# Fitting an antibody to rare lipoprotein A

How does an antibody grip a surface where charged, polar and greasy side chains lie side by side? This site on rare lipoprotein A, a set of strands and a short loop, poses that problem: covering hydrocarbon pays, but burying a polar group costs it its water.

Target: MLKYKSIIILCALLVINANVQAKQIIHKLHGTASWYSYQKGNRSHKTASGEIFSPHKLTAAHKTLPFGTKVLVTNLDNRQSVLVTITDRGPFIKGRVVDLSKAAALKIGIKGIQKVSMQIVS

Starting antibody Fv: VH: QVKLVQSGAEVKKPGASVKVSCKASGYTFTDYYTAWVRQAPGQGLEWIGEIYAKRGRTNYAQKFQGRATMTADTSTSTVYMELSSLRSEDTAVYYCARMNIPRLHYAVWGQGTTVTVSS VL: DIQMTQSPSSLSASVGDRVTITCQASQDVGYVLNWYQQKPGKAPKLLIYYIKRLQSGVPSRFSGSGSGTDYTFTISSLQPEDIATYYCQQSSNLTITFGGGTKVEIK

Predicted structure:
């Protein structure tokens, strides 16, 4: 009982420290990004957060970050950056760290798979 | 050690051009943007533009478009900035600075090059 | 180009005073807002990046805050070595701009 509560408190502290370390780790970890393809036949898509996907909003998918997390994504080639909100899960491909909405990808010049850096803001 | 070393002071007449150099060491030169920032006596910092050495990509402040030209020599890890049609208002200290990516700031600066434009 | 309007242009304060400098951008700078210190005859020194993150080795009396277009730089307790000119700077688009600077002096 006490060990289980200590594990929960440690996990909560690790989540707080992991958010700080995840900002540093994601900031230091480079990976690749792509972006969502909107297809005519898929007019309405609910994200894992339950929101309707919009290619015009500055949003992204991430494997594990809490929904609502704000992340600064930087294109490492042209140094352009965009602040996105995590609303979805994935991508589940080794090396791929984030999938961007069309608006977010266009803002930083991503046309296909691109090397990026991520920094958690909030 | 990461550092930027600039060429020496220049004195020019109005209408001439000046070319200032900035030699990089201690890092992979081609992976970074290098900017030029000037400061007239008693005035603030003015960003001129930048160059990405790997691709030769340049971005210039609107004020300097057409007057400033930046080039890079990857064999010597050196950036050049040429400013044409000089006026007395171009009298300033010219700094080069390395853009940190992904943080998008300037933590590494050259020592500055004084350019004086006088008749 | 994004205009950065910095206020005040100069100020004079006593050692130990709280100093506040503001920076207003003509548009949202998307988290990429930096603060620099410059002493006479020297290149600028980075103090703060990402609005509020302290660069390594920078004393904790320096802080930043703000969002959107409005940003604040604070020295919680002014020290004699803090006599300098301070600049805000944005990196949110292809062209970089600095604020006009704030000269800080000791009374």
């Amino acid at each position: 009982m006490l060990k289980y509560k200590s594990i929960i408190i440690l996990c909560a502290l690790l989540v707080i420290n992991a958010n700080v370390q995840a900002k540093q780790i994601i900031h230091k970890l480079h990976g690749t990004a792509s972006w969502y393809s909107y297809q005519k036949g898929n007019r309405s898509h609910k994200t894992a957060s339950g929101e309707i996907f919009s290619p015009h909003k500055l949003t992204a998918a991430h494997k594990t970050l809490p929904f609502g997390t704000k992340v600064l994504v930087t294109n490492l080639d042209n140094r352009q950056s965009v602040l996105v909100t995590i609303t979805d899960r994935g991508p589940f491909i080794k090396g791929r760290v984030v999938d961007l909405s069309k608006a977010a990808a266009l803002k930083i010049g991503i046309k296909g798979i691109q090397k990026v850096s991520m920094q958690i803001v909030s | 050690q990461v550092k930027l070393v600039q060429s020496g002071a220049e004195v020019k007449k109005p209408g001439a051009s000046v070319k200032v150099s900035c030699k990089a060491s201690g890092y992979t030169f081609t992976d970074y943007y290098t900017a030029w920032v000037r400061q007239a006596p008693g005035q603030g910092l003015e960003w001129i533009g930048e160059i990405y050495a790997k691709r030769g990509r340049t971005n210039y402040a609107q004020k300097f478009q057409g007057r400033a030209t930046m080039t890079a020599d990857t064999s010597t890890s050196t950036v050049y900035m040429e400013l044409s049609s000089l006026r007395s208002e171009d009298t300033a200290v010219y700094y080069c600075a390395r853009m940190n990516i992904p943080r998008l700031h300037y933590a590494v600066w050259g020592q500055g090059t004084t350019v004086t434009v006088s008749s | 180009d994004i205009q950065m309007t910095q206020s005040p242009s100069s100020l004079s304060a006593s050692v130990g005073d709280r100093v506040t400098i503001t920076c207003q951008a003509s548009q949202d700078v998307g988290y990429v807002l930096n603060w620099y210190q410059q002493k006479p005859g020297k290149a600028p020194k980075l103090l703060i990046y990402y609005i509020k993150r302290l660069q390594s080795g920078v004393p904790s009396r320096f802080s930043g805050s703000g969002s959107g277009t409005d940003y604040t730089f604070t020295i919680s307790s002014l020290q004699p070595e803090d006599i300098a000119t301070y600049y805000c700077q944005q990196s949110s688009n292809l062209t970089i701009t600095f604020g006009g600077g704030t000269k800080v002096e000791i009374k």

All structures and outcomes here are computed, and none has been confirmed by experiment. Antibody residues are labelled VH or VL and numbered sequentially along each chain; unlabelled residues belong to the target. The parent is the best design so far.

## VH Pro102→Asp, VL Tyr50→Phe, VL Asn93→Gly

What's the binding verdict on these mutations?

Result: Favorable, with stronger predicted binding. In CDR-H3, VH Pro102 rests against target Thr74 and Ser117, whereas aspartate hydrogen-bonds to His30 and Ser117, plausibly a better match for polar neighbors. VL Phe50 adds contact with Val121, and VL Gly93 keeps a backbone hydrogen bond to Arg79. The credit cannot be divided, and all three carry forward.

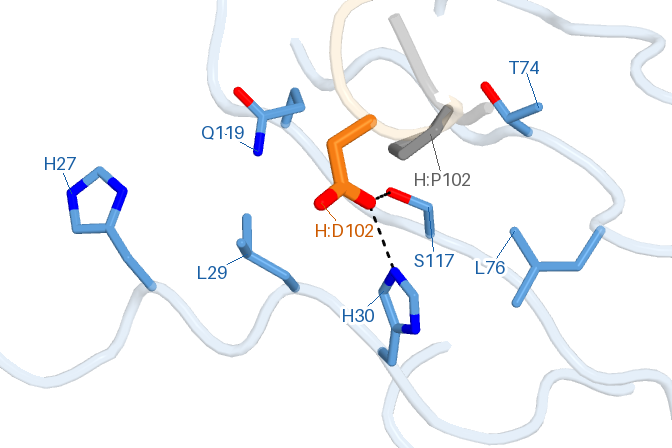
VH Pro102→Asp, old side chain gray and new orange, with target residues including His30 and Ser117 in blue. In every panel, a dashed line is a polar contact in that particular model; the text follows the consensus of the predictions, so the two can differ.

## VL Ile96→Asn

Does this CDR-L3 mutation compromise binding?

Result: Yes, predicted binding suffers, so isoleucine stays. Asparagine replaces packing against Arg79 with a hydrogen bond, which suggests that nonpolar cover is worth more here than another polar partner.

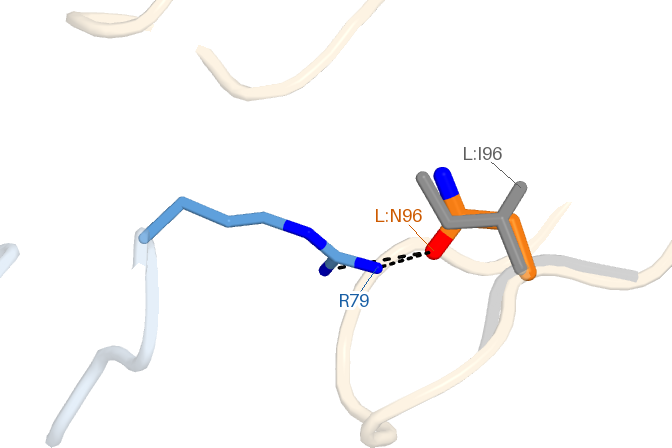
VL Ile96→Asn beside target Arg79.

## VH Tyr33→Phe

Does this CDR-H1 mutant bind less well than the parent?

Result: No, it is predicted to bind better and becomes the parent. Hydrogen bonds to the backbone of Asp77 and Asn78 disappear, but the ring lies against both residues and Arg79. Perhaps those bonds never repay the cost of stripping water from the hydroxyl.

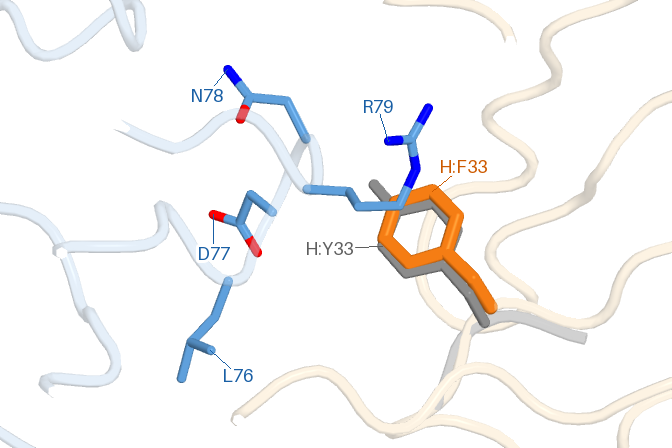
VH Tyr33→Phe with target Asp77, Asn78 and Arg79.

## VH Phe33→Trp

Claim: this mutant binds better than the parent. Agree or disagree?

Result: Disagree; predicted binding is about equal, and phenylalanine stays. Tryptophan keeps Asn78 and Arg79 but loses Asp77. New contacts, VH Leu104 with Leu72 and VL Tyr31 with Leu83, may compensate.

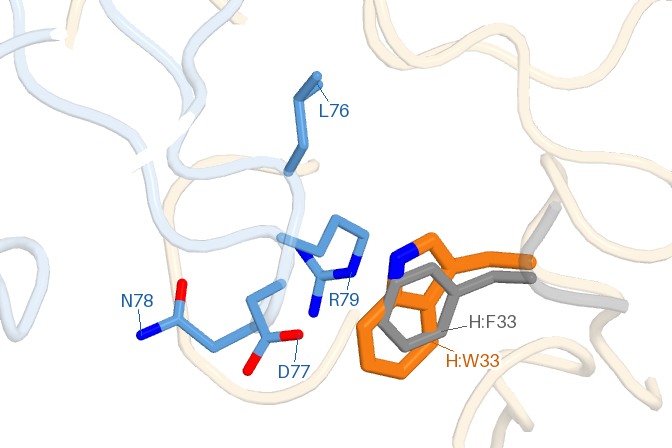
VH Phe33→Trp with target Leu76 through Arg79.

## VH Arg57→Tyr, VH Asp102→Pro, VL Leu94→Tyr

What's the verdict on this combination?

Result: Unfavorable, with far weaker predicted binding, so the parent stands. The mutant cannot be placed reliably on the target. Proline cannot make the hydrogen bonds of VH Asp102, but the parent's bonds from VH Arg57 to the Asp77 backbone and from the VL Leu94 backbone to Arg79 are also at stake.

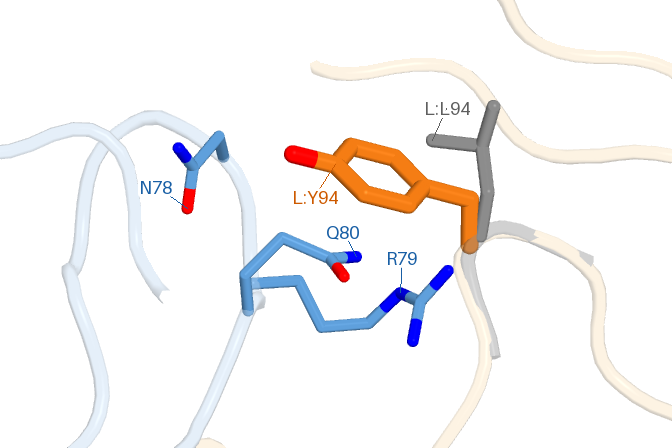
VL Leu94→Tyr, overlaid on the parent's pose, with target Asn78, Arg79 and Gln80.

## VH Glu50→Asp, VH Leu104→Ile, VL Thr95→Ile

Tell me, do these mutations compromise binding?

Result: Yes, modelled binding weakens, and none is kept. VH Asp50 preserves the salt bridge to Arg79, but VH Ile104 leaves that arginine and only grazes the strands. VL Ile95 gives up a marginal contact, and the backbone bond from VL Ser91 to Arg79 disappears. A looser fit around the arginine is a plausible cause.

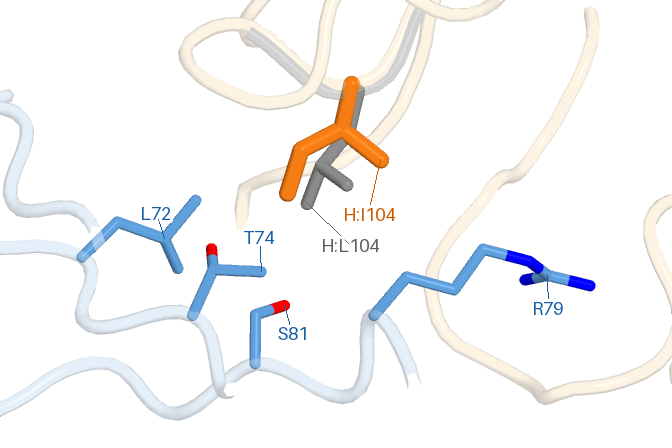
VH Leu104→Ile with target Leu72, Thr74, Arg79 and Ser81.

## VH Asp102→Val, VL Tyr31→Leu, VL Gly93→Phe

Does this mutant bind less well than the parent?

Result: Yes, far less well in the prediction, and it is dropped. VH Val102 cannot hydrogen-bond to His30 or Ser117, and VL Leu31 touches Val121 without tyrosine's bond to its backbone. VL Phe93 keeps its backbone bond to Arg79, but VL Ser91 loses its own. Any of these losses could contribute.

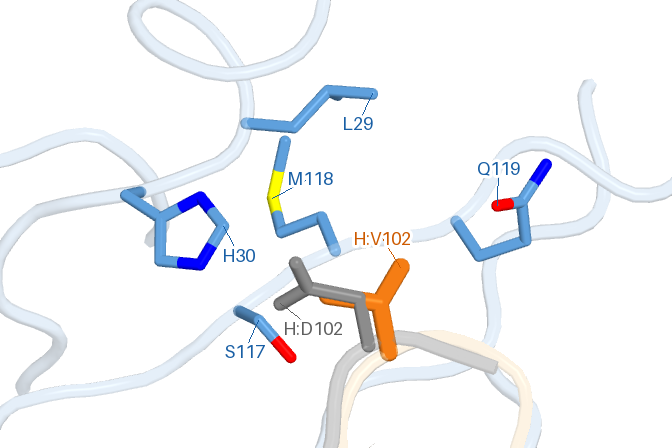
VH Asp102→Val with target His30, Ser117 and Gln119.

## VH Glu50→Lys, VH Tyr52→Val, VH Asp102→Glu

Claim: these mutations make a better binder. Agree or disagree?

Result: Disagree; predicted binding is far worse, and the parent stays. No dependable pose emerges. Lysine in place of the salt-bridge partner of Arg79 would probably repel it, but valine also removes a hydrogen bond to Asp77, and glutamate may be too long for His30 and Ser117.

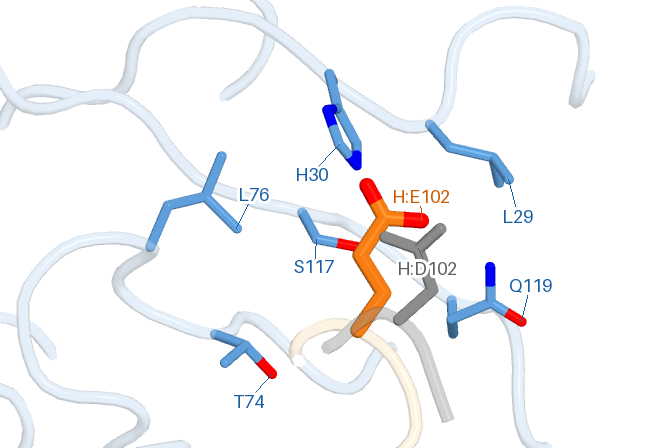
VH Asp102→Glu, overlaid on the parent's pose, with target His30 and Ser117.

## VH Tyr52→Ser, VH Ile101→Leu, VL Gly30→Asn

What's the binding verdict here?

Result: Favorable; predicted binding strengthens, and all three carry forward. VL Asn30 gains contact with Leu83, while VH Leu101 keeps Leu76 and Arg79 but releases Thr74. VH Ser52 lets go of Asp77, and VH Arg57 loses its bond to that residue's backbone. These contacts do not readily explain the gain.

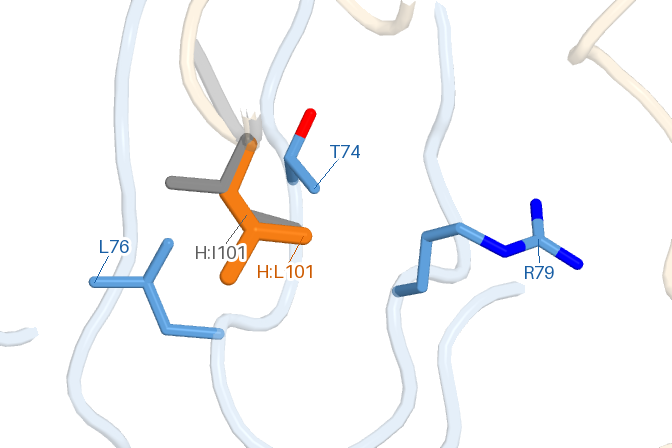
VH Ile101→Leu with target Thr74, Leu76 and Arg79.

## VH Leu104→Tyr

Does this CDR-H3 mutation compromise binding?

Result: Yes, predicted binding falls sharply, so leucine stays. Tyrosine reaches Leu72 and Ser81 and hydrogen-bonds to Thr74, but abandons Arg79. VH Met99 also loses Arg79, and VH Phe33 loses Asp77 and Asn78. New strand contacts apparently cannot replace a grip on the loop.

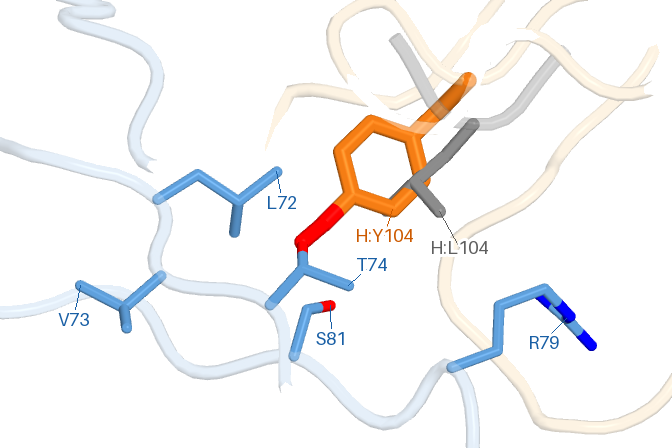
VH Leu104→Tyr with target Leu72, Thr74, Arg79 and Ser81.

## VH Asn59→Pro, VL Val32→Tyr, VL Phe50→Gln

Does this mutant bind less well than the parent?

Result: Yes, computed binding is far weaker, and it is discarded. Its placement is uncertain. In the parent, VL Val32 and VL Phe50 both cover Leu72, a patch that bulky tyrosine or polar glutamine could spoil. VH Asn59 only brushes the target, though proline might distort CDR-H2.

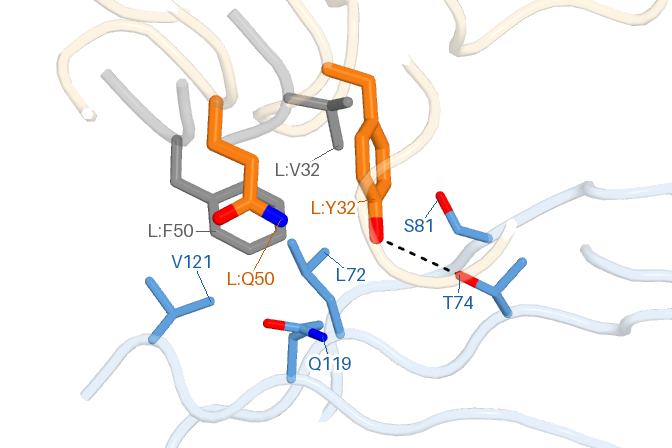
VL Val32→Tyr and VL Phe50→Gln with target Leu72, Gln119 and Val121.

## VH Arg55→Gly, VH Asp102→Asn, VL Tyr31→Arg

Claim: this mutant outbinds the parent. Agree or disagree?

Result: Disagree; it is predicted to bind worse and is not kept. VH Asn102 still hydrogen-bonds to His30 and Ser117, and VL Arg31 still meets Leu83 and Val121. The clearest loss is the salt bridge from VH Arg55 to Asp77, although all three mutations alter charge.

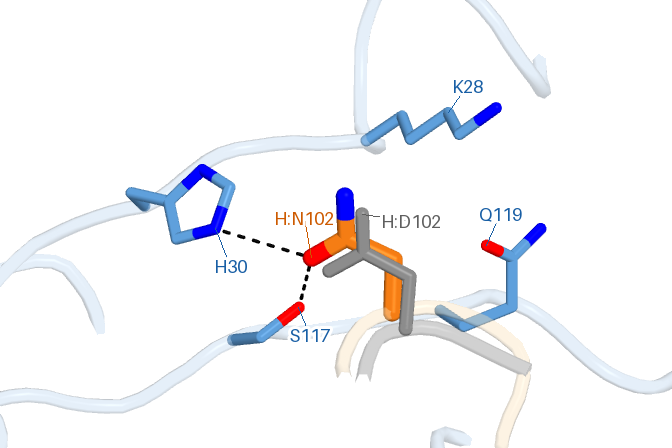
VH Asp102→Asn with target Lys28, His30 and Ser117.

## VH Phe33→Trp in the current parent

What's the verdict on tryptophan now that VH Ser52, VH Leu101 and VL Asn30 are present?

Result: Indifferent, with no real change in predicted binding, so phenylalanine remains. Tryptophan again loses Asp77, perhaps offset by a new salt bridge from VH Arg57 to that residue.

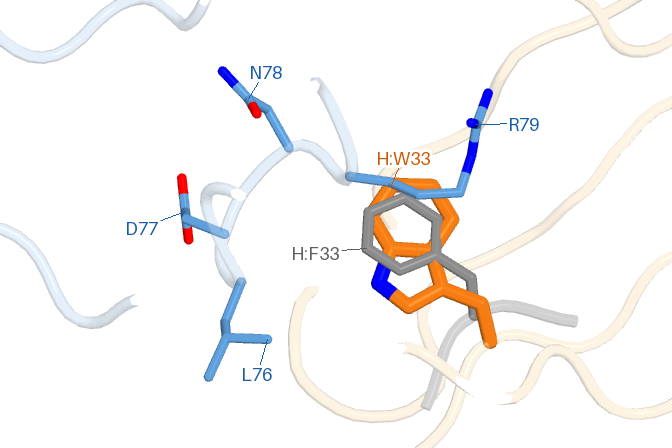
VH Phe33→Trp beside target Asp77, Asn78 and Arg79.

## VH Phe33→Arg, VL Phe50→Ile, VL Ser91→Asp

Tell me, does this combination compromise binding?

Result: Yes, severely in the prediction, and the parent stands. Without a trustworthy pose, the reasons are conjecture. VH Arg33 would bring positive charge near Arg79, VL Ile50 removes the ring covering Leu72 and Val121, and VL Asp91 might disturb a backbone bond to Arg79.

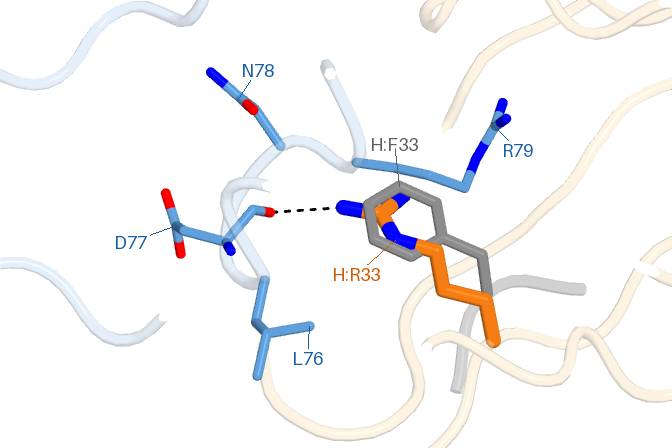
VH Phe33→Arg with target Asp77, Asn78 and Arg79.

## VH Leu101→Trp

Does this CDR-H3 mutant bind less well than the parent?

Result: Yes, it is expected to bind far less well, so leucine stays. Tryptophan keeps Leu76 but trades Arg79 for His30 and Ser117, and VL Ser91 loses its bond to Arg79. Isoleucine and leucine both touch the arginine, so the indole seems too large for their place.

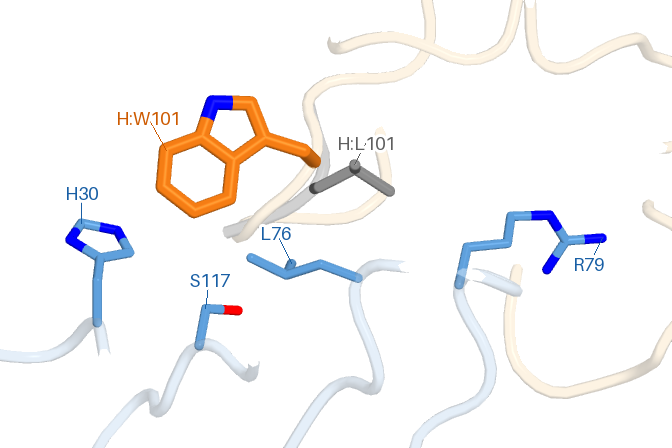
VH Leu101→Trp with target His30, Leu76, Arg79 and Ser117.

## What the target wants

The best design combines VH Tyr33→Phe, Tyr52→Ser, Ile101→Leu and Pro102→Asp with VL Gly30→Asn, Tyr50→Phe and Asn93→Gly. Its interface is modelled with confidence, and its predicted binding is far better than the starting antibody's.

Final design: VH: QVKLVQSGAEVKKPGASVKVSCKASGYTFTDYFTAWVRQAPGQGLEWIGEISAKRGRTNYAQKFQGRATMTADTSTSTVYMELSSLRSEDTAVYYCARMNLDRLHYAVWGQGTTVTVSS VL: DIQMTQSPSSLSASVGDRVTITCQASQDVNYVLNWYQQKPGKAPKLLIYFIKRLQSGVPSRFSGSGSGTDYTFTISSLQPEDIATYYCQQSSGLTITFGGGTKVEIK

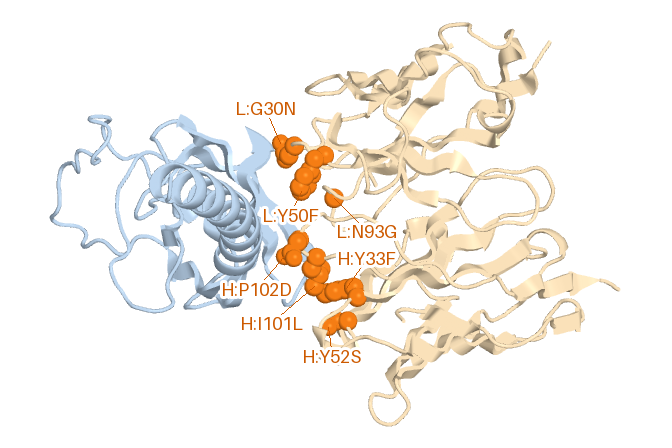
The final complex, target pale blue and antibody pale orange, with side chains that differ from the start as orange spheres.

Above all, the predictions favor enclosing target Arg79. VH Glu50 supplies the opposite charge, the backbone of VL Ser91, Gly93 and Leu94 supplies hydrogen bonds, and VH Met99, Leu101 and Leu104 join VL Ile96 as nonpolar walls. At VH position 33, phenylalanine or tryptophan completes the cover.

Around that center, on evidence from combined mutations, they favor a short hydrogen-bonding side chain such as VH Asp102 at His30 and Ser117, positive VH Arg55 at Asp77, and hydrophobic surface from VL Tyr31, Val32 and Phe50 over target Leu72, Leu83 and Val121.

They disfavor large aromatics at VH positions 101 and 104, polar asparagine at VL position 96 and, less certainly, positive charge beside Arg79.